# Substitutions in an antibody against a bacterial DUF4160 protein

The surface this antibody Fv covered on its target, a bacterial DUF4160 domain-containing protein, was mostly one helix near the C-terminus. Acidic side chains lay along it and in the nearby loops, beside a greasier patch of leucine and tyrosine. Every structure and every effect on binding described here was a computational prediction, not a measurement.

Target sequence: MPTILRVGPYSFIFFSSDQGEPTHIHVKRDQQLAKFWLDPVSLAKNRGFKQQELNSITKLVEEHKQTLLEGWYDYFDT

Starting antibody: VH: QVQLVQSGAEVKKPGASVKVSCKASGYTFTRKSIHWVRQAPGQGLEWMGYILTYYGITKYNEKFKGKATMTSDTSASTAYMELSSLRSDDTAVYYCARIRRFGDPMKAYWGQGTTVTVSS VL: DIVMTQSPSTLSASVGDRVTITCKASQSISSRLAWYQQKPGKAPKLLISDASSLESGVPSRFSGSGSGTEFTLTISSLQPDDFATYFCQQYLDYPLTFGQGTKLEIK

In silico complex, binder last:
């Protein structure tokens, strides 16, 4: 599962099993993991992040949306 | 067997516009970006921008903002580039290409090119 | 913008010669460099990516080396089919940029 981007303590990751789903990104810090859809940006699933932190993460996903989408295109070859 | 087939040559007068097409086959069009590159006569290659084909999201080289407009038609597996307010220095061969920037190894597949000639 | 500078701009050589073309980046691009061959009236053809990785179907007489800011393309024994223009391209950052080209001519 490649990391596409690192911003501060956060790793932005794709899973290989995600092929065929709508575009999304997983955001990881320590034991916390959240899933965000990219079109439009919205929280799909949260494990362990508090709401204040999710607000900050949402802004980061929005800020980097185009880079994350480009990575999706390049990573999922089929 | 990735193939990009471009529309034919165009001759235009200054001030006109032109729309070049790039039809893709041999892969899932909506899962790859399309890049556009130009080559003026006897010159090197200049990257113009890309489009993320499913979303219609574009990135332009600043040099071509306001000159080029990139779109896609996912139902026709076709990308388009429109050049507006043509000038003689827009005379060039315009290529579409599938260029994978992330991932290893890099892959690049090029269309055959479309010659656009701007003359009065 | 990352400026790619090729040298020489023109190179005259004979069949069987070993030729080297250089490409210099205005800042480090790590190994994110490709080499293309282009013949008149044709689209560029990818030869090498990641500075040294040969594309499938490209003859083994082509090789690439370098990292950071300086890169080379070498043809170990020049063949008639190799007379063409060669371009380097960085793909580290946008805008993607190409060298101005090296025309390889028969002597």
């Amino acid at each position: 599962m490649p990391t596409i981007l690192r911003v501060g303590p956060y790793s932005f990751i794709f899973f290989s099993s995600d092929q065929g789903e709508p575009t999304h990104i997983h955001v990881k810090r320590d034991q916390q993991l959240a899933k965000f859809w990219l079109d439009p940006v919205s929280l799909a699933k949260n494990r362990g992040f508090k709401q204040q932190e999710l607000n900050s993460i949402t802004k980061l996903v929005e800020e980097h949306k185009q880079t994350l989408l480009e990575g999706w295109y390049d990573y999922f070859d089929t | 067997q990735v193939q990009l087939v471009q529309s034919g040559a165009e001759v235009k007068k200054p001030g006109a516009s032109v729309k070049v097409s790039c039809k893709a086959s041999g892969y899932t069009f909506t899962r790859k970006s399309i890049h556009w590159v130009r080559q003026a006569p006897g010159q090197g290659l200049e990257w113009m921008g890309y489009i993320l084909t499913y979303y219609g999201i574009t990135k332009y080289n600043e040099k071509f903002k306001g000159k080029a407009t990139m779109t896609s038609d996912t139902s026709a597996s076709t990308a388009y580039m429109e050049l507006s307010s043509l000038r003689s220095d827009d005379t060039a061969v315009y290529y579409c290409a599938r260029i994978r920037r992330f991932g290893d190894p890099m892959k690049a597949y090029w269309g055959q090119g479309t010659t656009v000639t701007v003359s009065s | 913008d990352i400026v790619m500078t090729q040298s020489p701009s023109t190179l005259s050589a004979s069949v069987g010669d070993r030729v080297t073309i250089t490409c210099k980046a205005s800042q480090s691009i790590s190994s994110r460099l490709a080499w293309y061959q282009q013949k008149p009236g044709k689209a560029p053809k990818l030869l090498i990516s990641d500075a040294s990785s040969l594309e499938s179907g490209v003859p083994s007489r082509f090789s690439g080396s370098g990292s950071g800011t300086e890169f080379t393309l070498t043809i170990s024994s020049l063949q008639p089919d190799d007379f063409a223009t060669y371009f380097c391209q960085q793909y580290l950052d946008y805008p993607l940029t190409f060298g101005q080209g090296t025309k390889l001519e028969i002597k």

Numbering runs sequentially along each chain. Antibody residues are labelled heavy or light, and all others belong to the target. Each candidate was built from, and compared with, the best design so far, called the template.

## Heavy Y55T

With heavy Y55T, in CDR-H2, predicted affinity was lower. The tyrosine had hydrogen-bonded to Thr23 and rested against Asp39, Leu69 and Tyr73. The candidate could not be placed reliably on the target, but threonine was probably too short to span that patch.

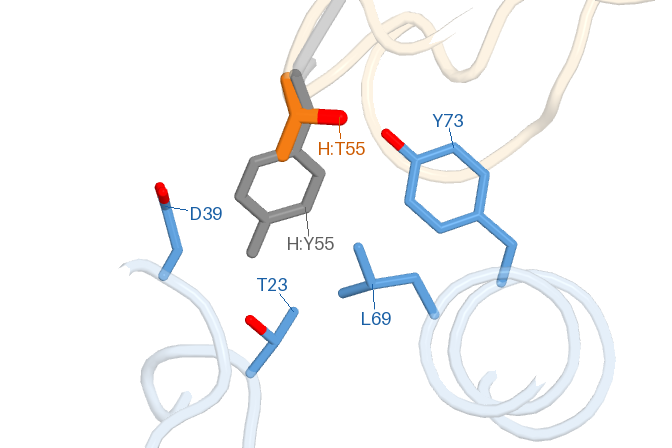
Heavy Y55T overlaid on the template's pose, with the old side chain gray, the new one orange, and target Thr23, Asp39, Leu69 and Tyr73 blue. Each close-up shows one of several predicted models, with close polar atoms joined by dashes; the discussion ignores those that don't recur across predictions.

## Heavy K32Y and R100Y

Pairing heavy K32Y in CDR-H1 with heavy R100Y in CDR-H3 gave a poorer predicted binder. Both original residues had formed salt bridges with Asp77, which neutral tyrosine cannot do. Lost charge and added bulk were both plausible causes, and there was no dependable structure to consult.

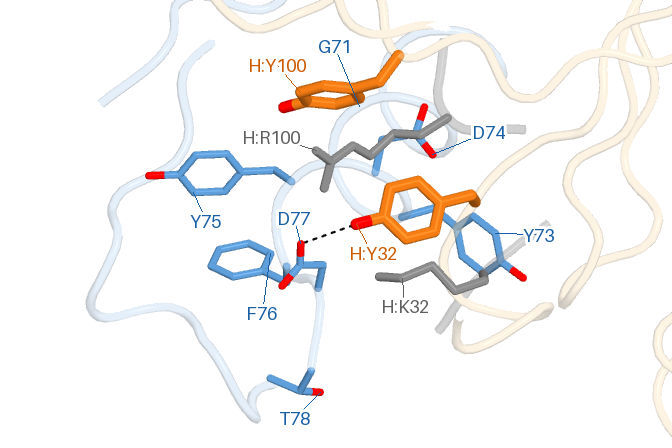
Heavy K32Y and R100Y beside target Gly71 and Tyr73 through Thr78.

## Heavy Y55Q and R100M

Computed binding went up with heavy Y55Q and R100M. The glutamine gave up Thr23 but hydrogen-bonded to Asp39 and Tyr73 and still lay against Leu69. The methionine lost arginine's salt bridge to Asp77 while staying in contact with Asp74.

Elsewhere, heavy Tyr50 settled against Gln66, heavy Phe102 reached Ile4, and heavy Thr30 lost its backbone hydrogen bond to Tyr73. Neither substitution could be credited alone, and both entered the template.

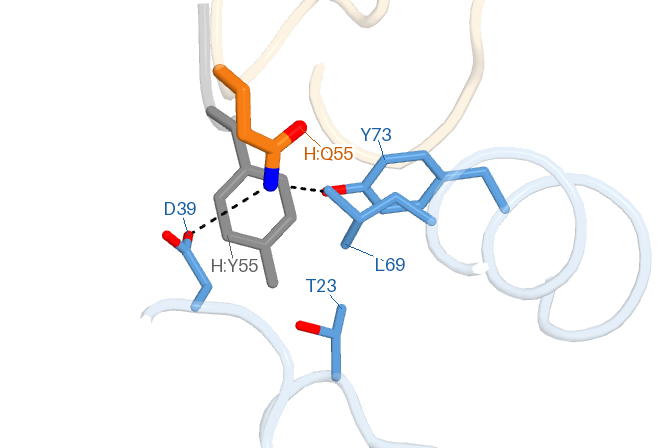
Heavy Y55Q with target Thr23, Asp39, Leu69 and Tyr73.

## Heavy R31W

Heavy R31W, in CDR-H1, scored far below the new template. The arginine had only grazed Tyr73, Phe76 and Thr78, and the candidate had no trustworthy binding geometry, so contacts did not explain the drop. A positive charge may have helped at a distance near this acidic surface.

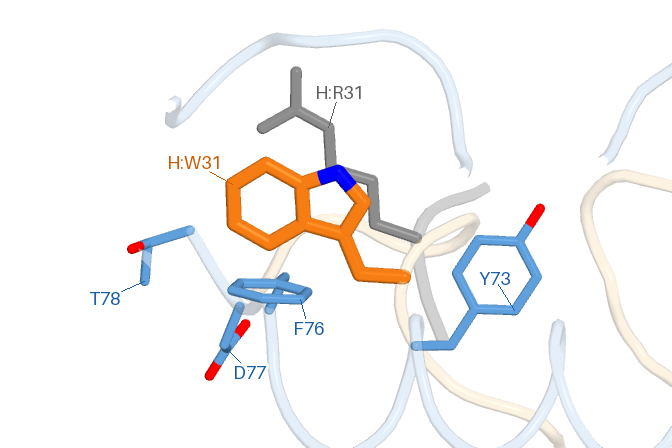
Heavy R31W overlaid on the template's pose near target Tyr73, Phe76, Asp77 and Thr78.

## Light Y94R

The candidate carrying light Y94R, in CDR-L3, was predicted to bind much more weakly. The tyrosine had both leaned on Glu70 and hydrogen-bonded to it. Arginine can pair with glutamate, yet no convincing complex emerged, suggesting that the ring's fit mattered more than an opposite charge.

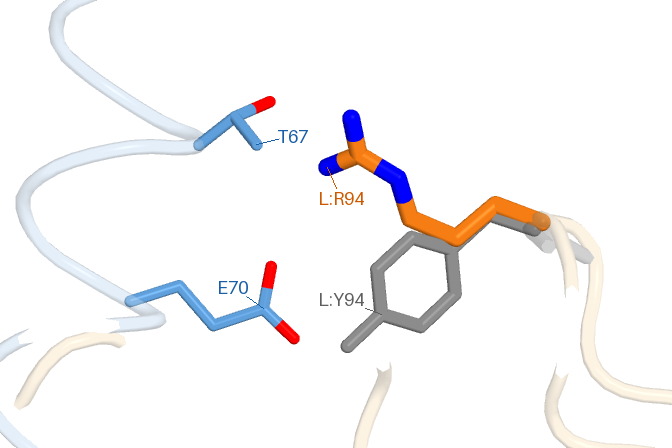
Light Y94R overlaid on the template's pose beside target Thr67 and Glu70.

## Heavy R31T and F102N

Predicted affinity was far lower with heavy R31T and, in CDR-H3, heavy F102N. Unlike the peripheral arginine, the phenylalanine had spread across Ile4, Glu70, Gly71, Asp74 and Tyr75. Small, polar asparagine would struggle to cover that surface, although the candidate's placement was uncertain and either substitution could have contributed.

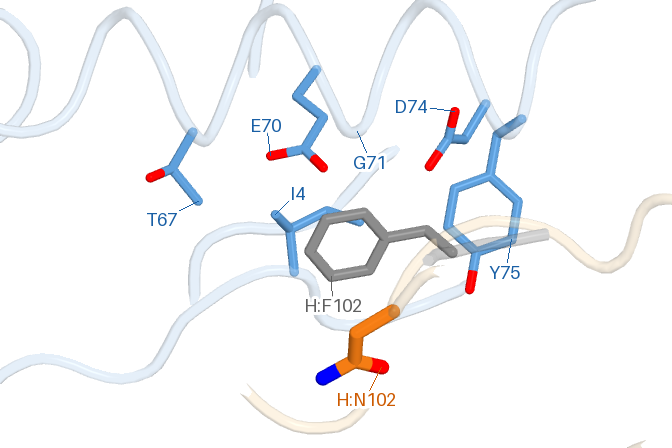
Heavy F102N overlaid on the template's pose among target Ile4, Thr67, Glu70, Gly71, Asp74 and Tyr75.

## Heavy R31W and K59Q

Combining heavy R31W with heavy K59Q, in CDR-H2, made a much poorer predicted binder. The lysine had merely brushed Gln66, the arginine's contacts were similarly faint, and the new contacts could not be established. Heavy R31W had already caused a large drop alone, so the second substitution's effect remained unclear.

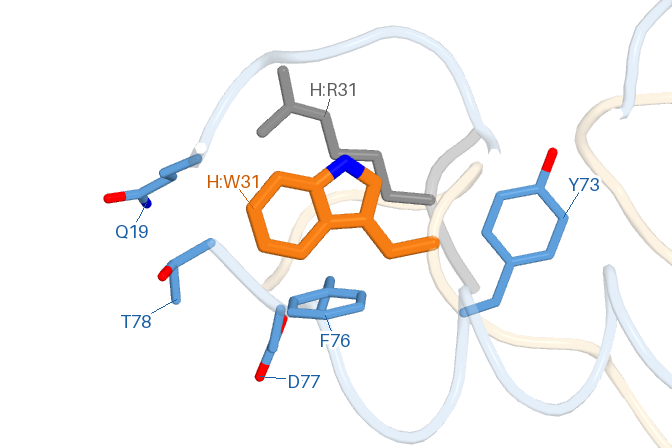
Heavy R31W overlaid on the template's pose with target Gln19, Tyr73, Phe76, Asp77 and Thr78.

## Heavy T58G and R98N

Computed binding went down with heavy T58G in CDR-H2 and heavy R98N in CDR-H3. The threonine's backbone hydrogen bond to Gln66 and the arginine's salt bridge to Asp77 disappeared, and neither replacement held a consistent contact. Glycine retains the backbone groups, so its flexibility may have loosened the loop. Heavy Lys32 and heavy Leu52 also lost contacts with Tyr73, and heavy Lys107 its bridge to Asp77.

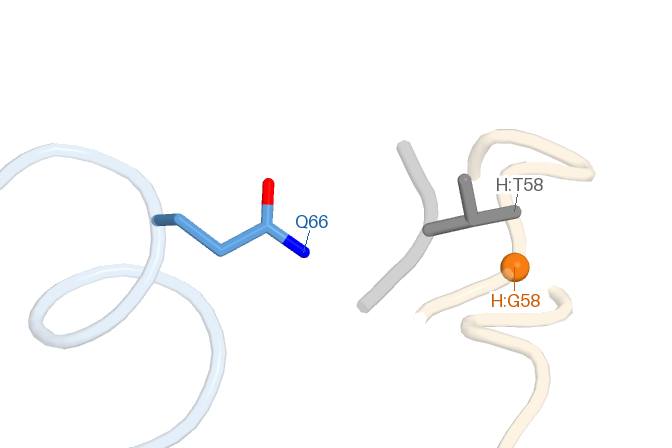
Heavy T58G beside target Gln66.

## Heavy K32G and M100R

Heavy K32G with heavy M100R scored far below the template. The lysine had bridged to Asp77 and hydrogen-bonded to the Tyr73 backbone, while the methionine had touched Asp74. No reliable pose was found. Removing the lysine side chain was a plausible cost, but could not be separated from restoring the arginine.

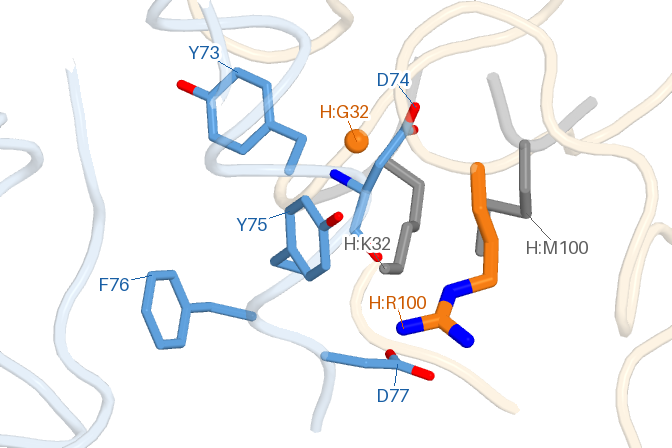
Heavy K32G and M100R overlaid on the template's pose along target Tyr73 through Asp77.

## Heavy I57L and G103A

With heavy I57L in CDR-H2 and heavy G103A in CDR-H3, the antibody was predicted to bind more tightly. Leucine sat against Gln66 as isoleucine had, and alanine skimmed Asp74 where glycine had skimmed Asp74 and Tyr75. Heavy Arg31 gained contact with Tyr73, while other interactions lapsed, including that of heavy Leu52 with Leu69.

These shifts offered no clear explanation, though alanine may have steadied its loop. Both substitutions were carried forward.

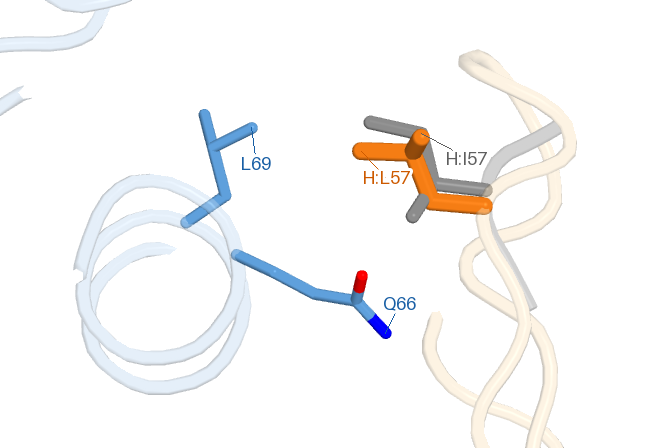
Heavy I57L next to target Gln66 and Leu69.

## Heavy Q55Y

Heavy Q55Y, which restored the starting residue, scored above the template and was kept. The tyrosine gave up glutamine's contacts with Tyr73, but retained Leu69 and the hydrogen bond to Asp39, and now also pressed against Asp39. Heavy Leu52 traded Tyr73 for Leu69, while heavy Lys32 and heavy Arg98 engaged Tyr73. A rigid ring with a polar tip seemingly suited this mixed patch better than a flexible amide.

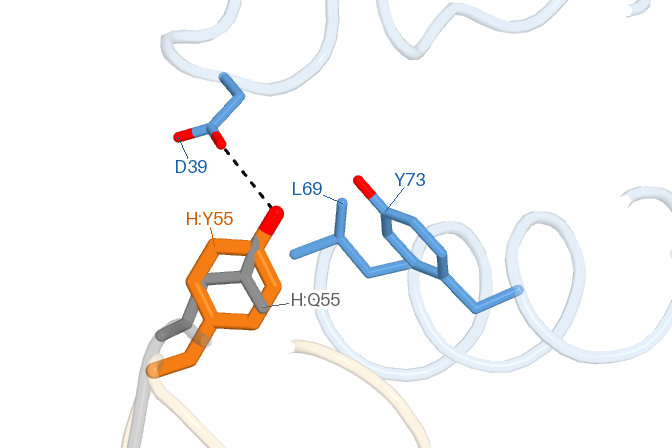
Heavy Q55Y with target Asp39, Leu69 and Tyr73.

## Heavy T58N and F102H

Predicted affinity was lower after heavy T58N and F102H. Asparagine preserved the backbone hydrogen bond to Gln66, and histidine kept all of phenylalanine's contacts except Thr67. The smaller, more polar ring may have covered the helix less well, but the asparagine could also have been responsible.

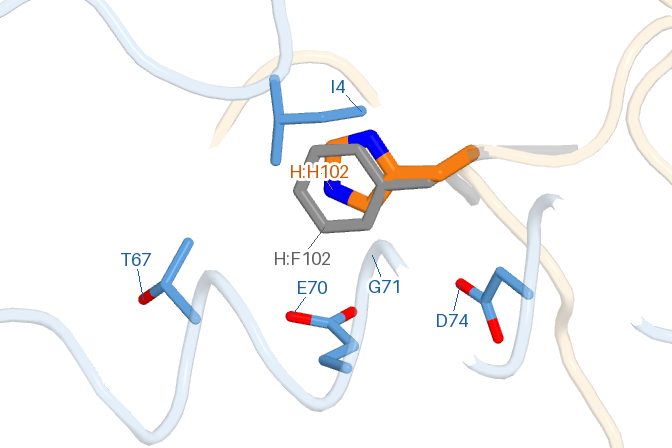
Heavy F102H among target Ile4, Thr67, Glu70, Gly71 and Asp74.

## Heavy K32G and F102A

Heavy K32G and F102A together sent computed binding sharply down. Glycine lost the lysine's salt bridge to Asp77 and scarcely reached Tyr73. Alanine held Gly71 and Asp74, including the backbone hydrogen bond, but left Ile4, Thr67 and Glu70. Heavy Arg98 also lost its bonds to Tyr73 and Asp74. Heavy Arg31 picked up Asp77, apparently without making up the difference.

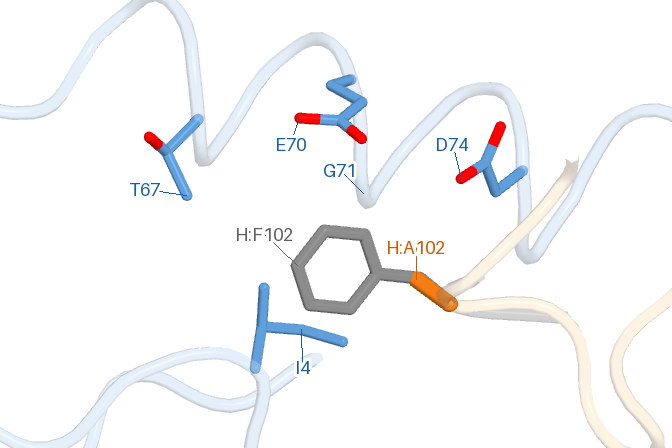
Heavy F102A with target Ile4, Thr67, Glu70, Gly71 and Asp74.

## Heavy M100N and R101P

The CDR-H3 pair heavy M100N and R101P was predicted to bind far more weakly. Asparagine added a hydrogen bond to Asp74, but proline lost the arginine's salt bridge to Glu70 and its backbone hydrogen bond to Asp74. Having neither a charge nor a backbone NH, proline was a plausible cause, though it was not tested alone.

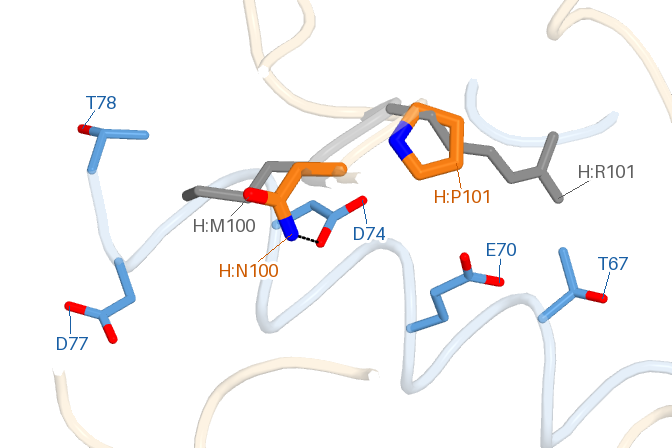
Heavy M100N and R101P near target Thr67, Glu70, Asp74, Asp77 and Thr78.

## Heavy L52W

Heavy L52W, in CDR-H2, produced a much poorer predicted binder. Tryptophan kept leucine's contacts with Leu69 and Glu70 and added Tyr73. However, heavy Tyr50 lost its hydrogen bond to Glu70, and heavy Arg98 its bonds to Tyr73 and Asp74. The bulky ring probably disturbed the polar network around it.

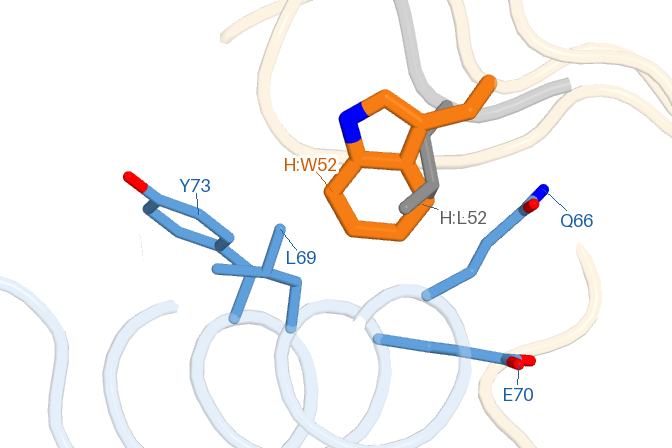
Heavy L52W beside target Gln66, Leu69, Glu70 and Tyr73.

## What this target wants from a binder

The best design was the template left by heavy Q55Y. It differed from the start by heavy I57L, R100M and G103A, had a confidently modelled interface, and was predicted to bind far more tightly.

Final antibody: VH: QVQLVQSGAEVKKPGASVKVSCKASGYTFTRKSIHWVRQAPGQGLEWMGYILTYYGLTKYNEKFKGKATMTSDTSASTAYMELSSLRSDDTAVYYCARIMRFADPMKAYWGQGTTVTVSS VL: DIVMTQSPSTLSASVGDRVTITCKASQSISSRLAWYQQKPGKAPKLLISDASSLESGVPSRFSGSGSGTEFTLTISSLQPDDFATYFCQQYLDYPLTFGQGTKLEIK

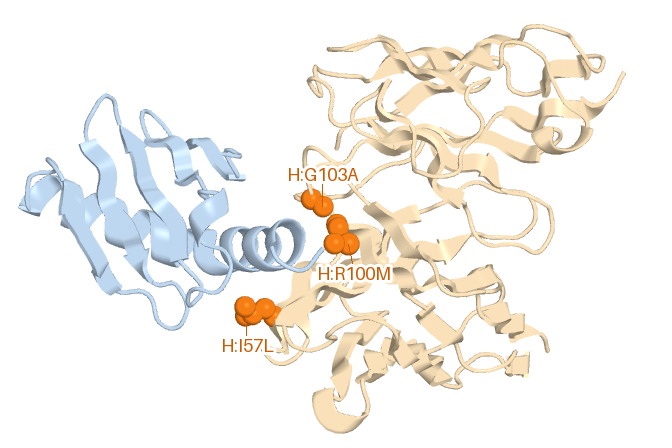
The whole final complex, with the target pale blue, the antibody pale orange, and the heavy I57L, R100M and G103A side chains as orange spheres.

The predictions favored well-placed positive charges: heavy Lys32 at Asp77, heavy Arg98 at Asp74 and heavy Arg101 at Glu70, with heavy Arg31 at the rim. Aromatic rings supplied much of the remaining interface. Heavy Phe102 lay over Gly71 and Ile4, while heavy Tyr55 combined packing with hydrogen bonding at Asp39, as heavy Tyr50 and light Tyr94 did at Glu70. Modest nonpolar side chains completed the fit at heavy positions 52, 57, 100 and 103, although the last three were changed only in pairs.

The predictions argued against tryptophan at heavy 31 or 52, threonine at heavy 55 and arginine at light 94. With the weaker evidence of paired substitutions, they also disfavored shrinking heavy Phe102 or removing the charges at heavy 32, 98 and 101.